Designing a minibinder against ZapB

The target is ZapB, a bacterial cell division protein. Its site is a long helical surface, running roughly from Leu41 to Thr93, where leucines alternate with polar and charged patches. The binder has 86 residues and presents two helices to it. All structures and binding effects here come from computation, and none from laboratory measurement.

Target sequence: MTINEVYQQLDELQLKYSKAIDTITKLQNKIARLQRENEQLKEQNRELLEENKKLRKLNNILYKAMEIAVNIENPEAQTRHLKKVLEKLREETREFKG

Starting binder sequence: DAKKERREVFRELRELIDDAEYAVRHAQRDVKKRLKRVYKKMATNPSSANEQVAAQLEQAIKNLNEFLKNIRLFRAFVARISARRS

The two are predicted to dock like this:
């Protein structure tokens, strides 16, 4: 093996090393992009789940309020109950709309 | 007078029920749209994180369907109470 052959083998190794580094960098960039997309998806999912909790709370308020209202025989008392229900529903839906 | 106040309360209650239905249907469309996007990602890039998100969105759809059923019940209750004035 001549000195020129050794230098040629070193150049070839250097090129292979450079290509490997480039590939690693591209993969690292792809991993970073996927991680950002995953975090964004998790945040959007969390927001939807929080909205779902608010809707379930609203559902429970309506159900209990209607069950009570059906059993109120006095129309004036029933109206007072329903007005309180309206006030509570508006309080609970304020953030929901806005 | 008491009759007018009662009519106003029922009108406002019906409006709130309508608003709730609109919100639920809007949430249904949004969740379904995002679920389709997650399924596309899972087809090309499977991960436990995407599977977990899909399962949560599927459960959210089930909950929203239940709320729609209850909204129909709430409307029936309001109509029933309103008719009992005679």
């Amino acid at each position: 093996m001549t000195i020129n052959e050794v230098y040629q083998q070193l150049d070839e190794l250097q090129l292979k090393y450079s290509k490997a580094i480039d590939t690693i960098t591209k993969l690292q960039n792809k991993i970073a992009r996927l991680q950002r997309e995953n975090e964004q998806l998790k945040e959007q999912n969390r927001e939807l789940l929080e909205e779902n909790k608010k809707l379930r709370k609203l559902n429970n308020i309506l159900y209990k309020a209607m069950e009570i209202a059906v059993n109120i025989e006095n129309p004036e008392a029933q109206t007072r109950h329903l007005k309180k229900v309206l006030e509570k529903l508006r309080e609970e839906t304020r953030e929901f709309k806005g | 007078d008491a009759k007018k106040e009662r009519r106003e309360v029922f009108r406002e209650l019906r409006e709130l029920i309508d608003d709730a239905e609109y919100a639920v249907r809007h949430a249904q469309r949004d969740v379904k749209k995002r679920l389709k996007r997650v399924y596309k990602k899972m087809a090309t890039n499977p991960s436990s994180a995407n599977e977990q998100v899909a399962a949560q969105l599927e459960q959210a759809i089930k909950n929203l369907n239940e709320f729609l059923k209850n909204i129909r019940l709430f409307r029936a209750f309001v109509a029933r109470i309103s008719a009992r004035r005679s």

Each design is made from, and compared with, the current lead, initially the starting binder. Substitutions are always in the binder.

1. Can the Phe74Gln design out-bind the current lead? No, it is predicted to fall short. On the second helix, Phe74 rests against target Leu62 and Tyr63, whereas glutamine keeps only Leu62. A polar amide probably covers this hydrophobic patch less well than an aromatic ring.

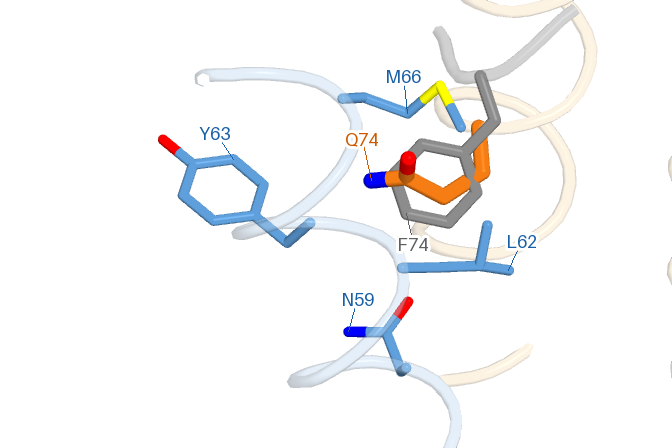
Phe74Gln beside target Leu62, Tyr63 and Met66, with the old side chain gray, the new one orange and target residues blue. These views use one predicted model apiece and draw its polar contacts as dashes; only those that persist from model to model count as bonds in the text.

2. Is Arg6Gln expected to make binding worse? No, the two designs come out about equal, and the lead stays. On the first helix, Arg6 hydrogen-bonds to target Gln78, Thr79 and the backbone of Pro75. Glutamine holds only Thr79, but binder Arg85 takes over at Pro75, which may compensate.

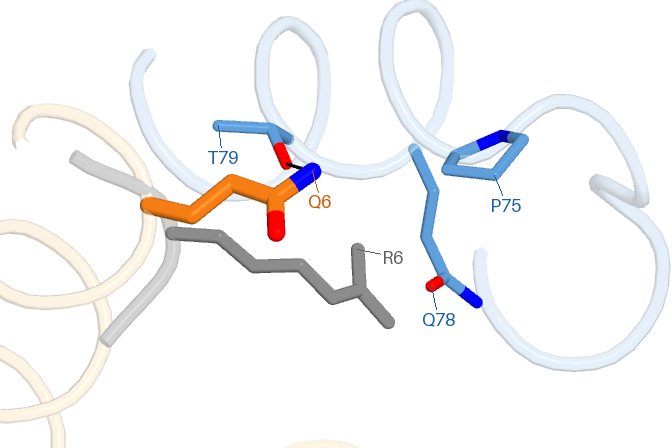
Arg6Gln beside target Pro75, Gln78 and Thr79.

3. Are Arg6Asn, Gln56Asp and Asn63Ser together predicted to strengthen or weaken binding? They weaken it in the model. Asn6 only grazes target Thr79, and binder Val9 loses target Leu82 and Leu86, although Arg85 again steps in. Asp56 preserves a hydrogen bond to target Asn45, and position 63 remains peripheral. The loosened first helix may matter, but no substitution is isolated.

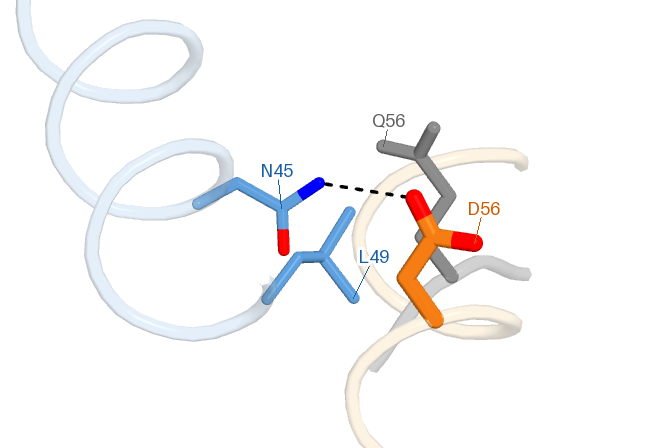
Gln56Asp beside target Asn45 and Leu49.

4. How do Arg6Ile, Phe10Tyr and Arg84Tyr affect predicted binding? Unfavourably: it suffers. The binder cannot be placed reliably, so its new contacts are unknown. Isoleucine cannot make the side-chain hydrogen bonds of Arg6, and tyrosine adds a hydroxyl where Phe10 meets target Leu82; either could contribute. Arg84, in a loop, had no lasting contact.

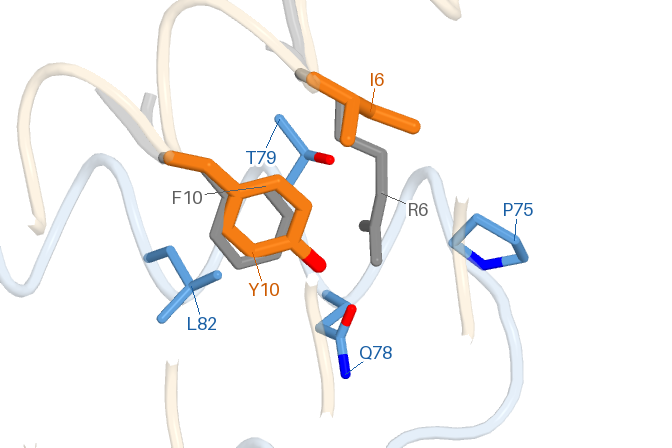
Arg6Ile and Phe10Tyr, laid onto the earlier design's pose, near target Pro75, Gln78, Thr79 and Leu82.

5. Can a design with Arg6Pro, Ala23Leu and Phe67Gln out-bind the lead? No, it is predicted to fall far short, with no dependable placement. Proline tends to disrupt helices, and leucine adds bulk where Ala23 meets target Phe96. Glutamine replaces a second-helix ring that lies against target Leu55, Leu58 and Asn59. Any of these could be responsible.

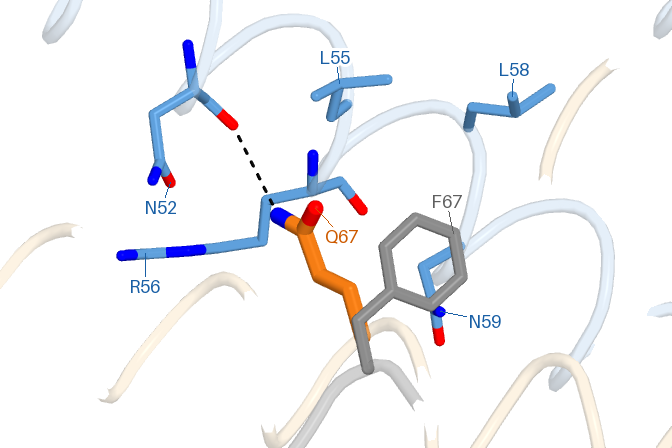
Phe67Gln near target Leu55, Leu58 and Asn59.

6. Will Arg6Asn, Asn63Ser and Phe67Gln make binding worse? Yes, far worse in the prediction, and the binding arrangement is uncertain. Design 3 shares the first two substitutions and suffers less. That casts suspicion on losing the Phe67 ring, though design 3 also carries Gln56Asp, so the comparison is imperfect.

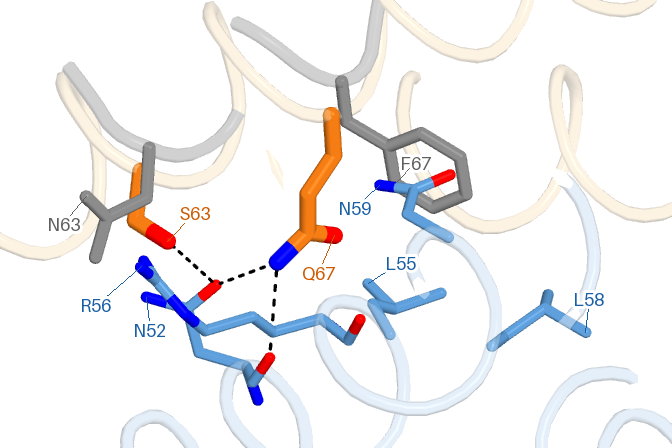
Phe67Gln and Asn63Ser near target Asn52, Leu55, Arg56, Leu58 and Asn59.

7. Do Asn63Lys, Phe74Met and Arg84Phe strengthen or weaken binding? They are predicted to weaken it, and the model settles on no trustworthy arrangement. Lysine could bring positive charge near target Arg56, while methionine gives up the flat ring against target Leu62 and Tyr63. Neither explanation can be separated from the loop substitution.

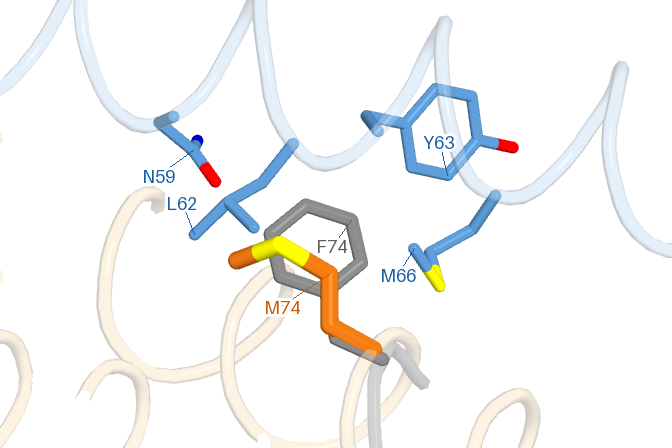
Phe74Met near target Leu62, Tyr63 and Met66.

8. What is the effect of Ile61Leu? Strongly favourable: predicted binding improves greatly, and this design becomes the current lead. Neither side chain has a lasting target contact, but binder Ala60 now meets target Asn52, and Phe67 reaches target Leu62. Leucine suits helices better than beta-branched isoleucine, so it may help seat the second helix indirectly.

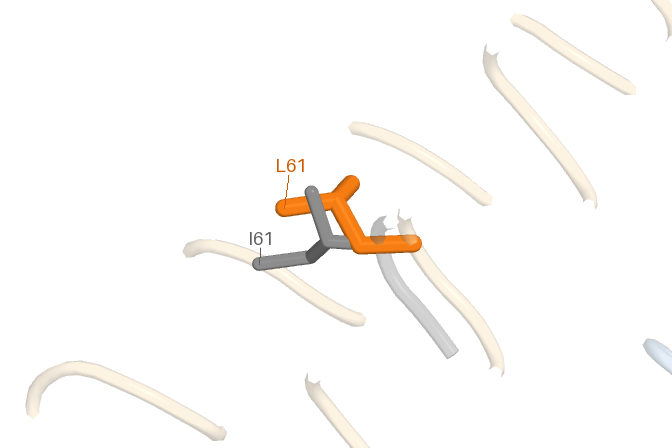
Ile61Leu, with no target residue close enough to be drawn.

9. Can Lys41Ala, added to this lead, out-bind it? No, the prediction falls short. Lys41, on the first helix, only brushes target Glu37 in the lead. Alanine loses that contact, and binder Val24 leaves target Leu55. A loose charge attraction may be useful here, though such slight contact explains little.

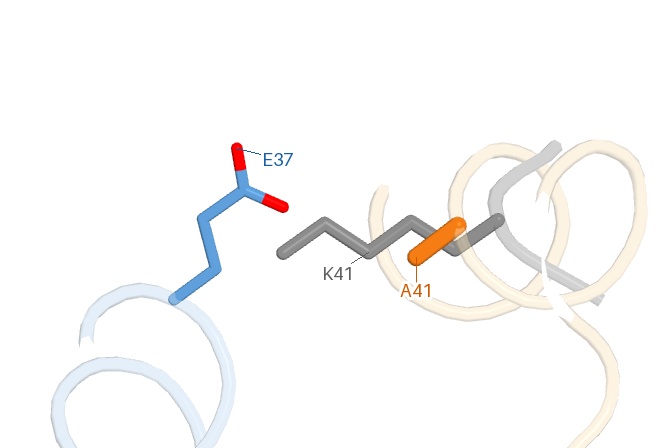
Lys41Ala near target Glu37.

10. Are Arg37Asp, Asn45Leu and Asn63Asp expected to worsen binding? Yes, the design is predicted to bind less well. Asp63 trades a hydrogen bond with target Asn52 for a salt bridge with target Arg56. Asp37 loses a faint contact with target Gln44, and Leu45, in a loop, just reaches target Leu34. Binder Leu16 gains contacts, while Arg6, Val9 and Leu13 lose some. A new salt bridge does not guarantee a net gain.

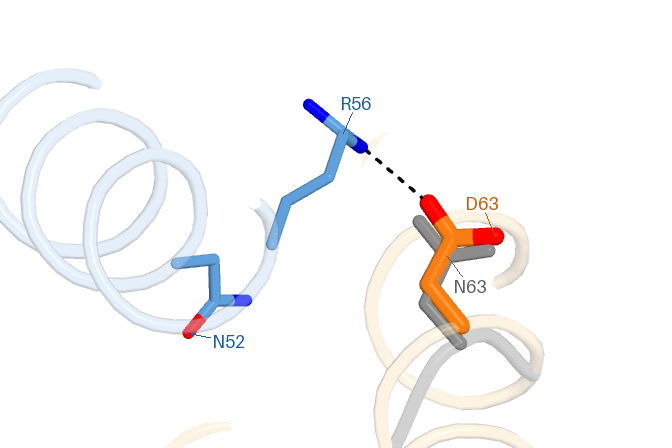
Asn63Asp beside target Asn52 and Arg56.

11. Is Phe74Trp predicted to strengthen or weaken binding? It is predicted to weaken it greatly. In the lead, Phe74 touches target Leu62, Tyr63 and Met66, but the larger tryptophan keeps only Leu62. Binder Ala60 also loses its backbone hydrogen bond to target Asn52. Taken with the glutamine and methionine designs, this suggests that phenylalanine's particular shape matters.

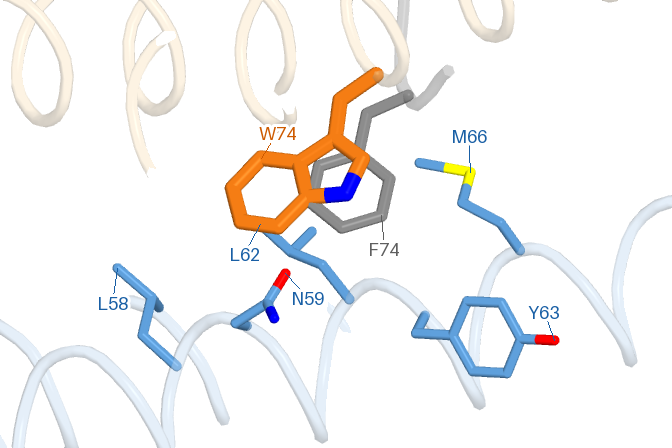
Phe74Trp beside target Leu62, Tyr63 and Met66.

12. How does Phe77Glu affect binding? Very unfavourably: predicted binding suffers badly. Both side chains reach from the second helix to target Met66, but binder Leu13 loses that methionine, and other contacts rearrange. A charged carboxylate is probably a poor partner for this greasy surface, even when contact survives.

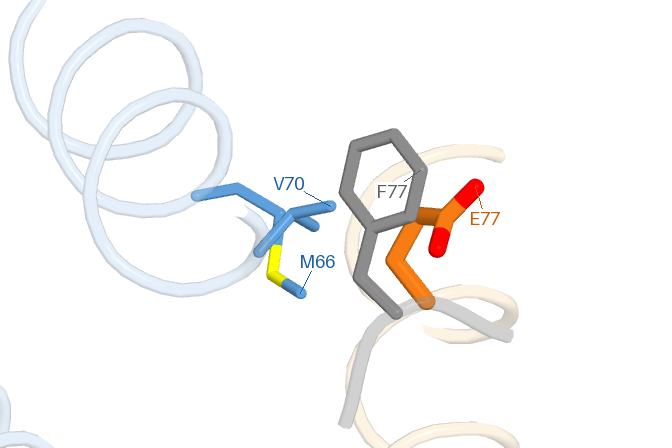
Phe77Glu beside target Met66 and Val70.

13. Can the Arg6Tyr design out-bind the lead? No, it is predicted to fall far short, and its position on the target is unresolved. A rigid ring probably cannot reproduce the hydrogen bonds that flexible arginine makes around target Pro75, Gln78 and Thr79.

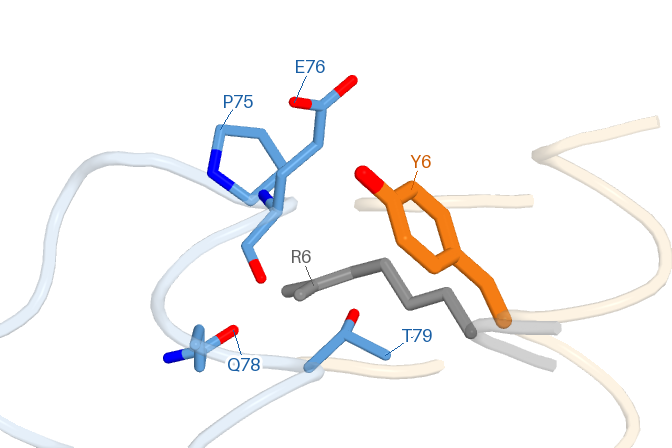
Arg6Tyr near target Pro75, Gln78 and Thr79.

14. Will Arg6Trp make binding worse? Yes, far worse by prediction, again without a reliable placement. Since glutamine is tolerated in design 2, positive charge alone seems an unlikely explanation. This polar patch appears to prefer a long, flexible hydrogen-bond donor to a bulky ring.

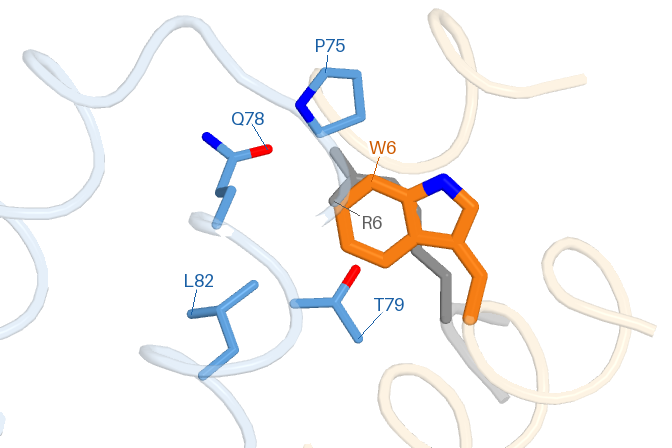
Arg6Trp near target Pro75, Gln78, Thr79 and Leu82.

15. Do Leu16Phe, Thr44Glu and Ile81Met strengthen or weaken binding? They are predicted to strengthen it, and this design becomes the current lead. On the first helix, Phe16 keeps target Leu89 and adds Leu58 and Thr93. On the second, Ile81 only skimmed target Gln78 and Leu82, whereas Met81 settles against target Ala69, Val70 and Gln78. Position 44 has no lasting contact before or after. Fuller hydrophobic coverage plausibly helps, but the credit cannot be divided.

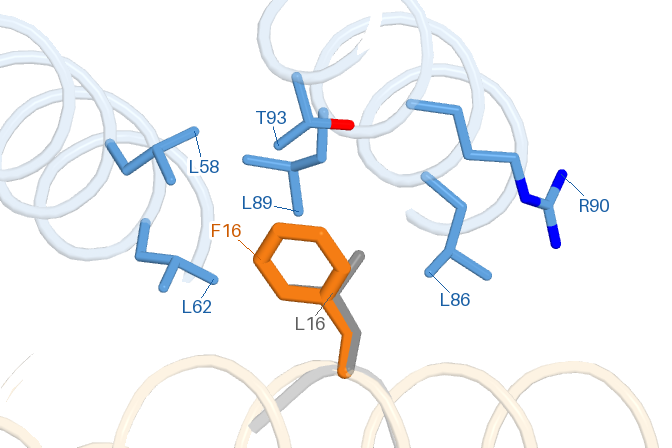
Leu16Phe among target Leu58, Leu89 and Thr93.

16. What is the effect of Phe67His? Unfavourable: predicted binding suffers. Histidine keeps target Leu58 and gains hydrogen bonds to target Asn59, but it loses target Leu55 and Leu62, and the binder shifts. As the glutamine designs also hint, polar groups seem a poor exchange for a nonpolar ring among these leucines.

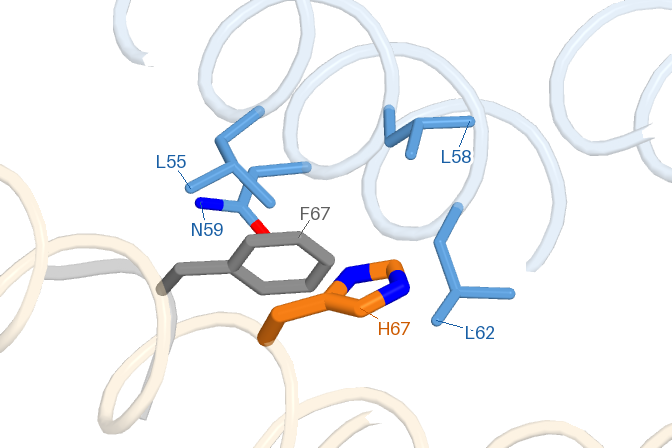
Phe67His beside target Leu55, Leu58, Asn59 and Leu62.

The best design overall is design 15, which carries Leu16Phe, Thr44Glu, Ile61Leu and Ile81Met. It is predicted to bind far better than the starting binder, and its interface is modelled with confidence.

Final binder sequence: DAKKERREVFRELREFIDDAEYAVRHAQRDVKKRLKRVYKKMAENPSSANEQVAAQLEQALKNLNEFLKNIRLFRAFVARMSARRS

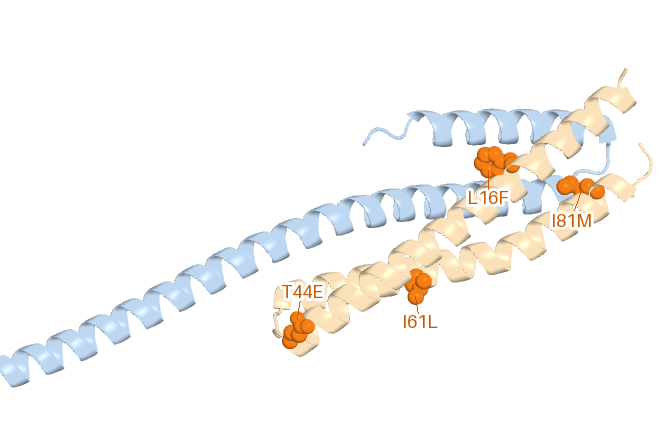
The final complex, with the target pale blue, the binder pale orange and side chains that differ from the start as orange spheres.

What does this target want from a binder? The predictions favor a hydrophobic core, with binder Phe67, Phe74 and Phe77 covering the target from Leu55 to Val70. Phe16 and Met81 extend that coverage, though their benefit is seen only together with Glu44. Away from the contact surface, leucine is preferred to isoleucine at binder position 61.

At the polar edge, the predictions favor a long hydrogen-bond donor at binder position 6, either arginine or, in the starting binder, glutamine. They also favor keeping Lys41. The final model retains salt bridges from binder Glu5 and Glu12 to target Lys83 and Arg90, and a hydrogen bond from binder Asn70 to target Asn59, none of them tested by substitution. The predictions argue against aromatic rings at binder position 6, tryptophan at 74, and polar or charged replacements at 67, 74 and 77.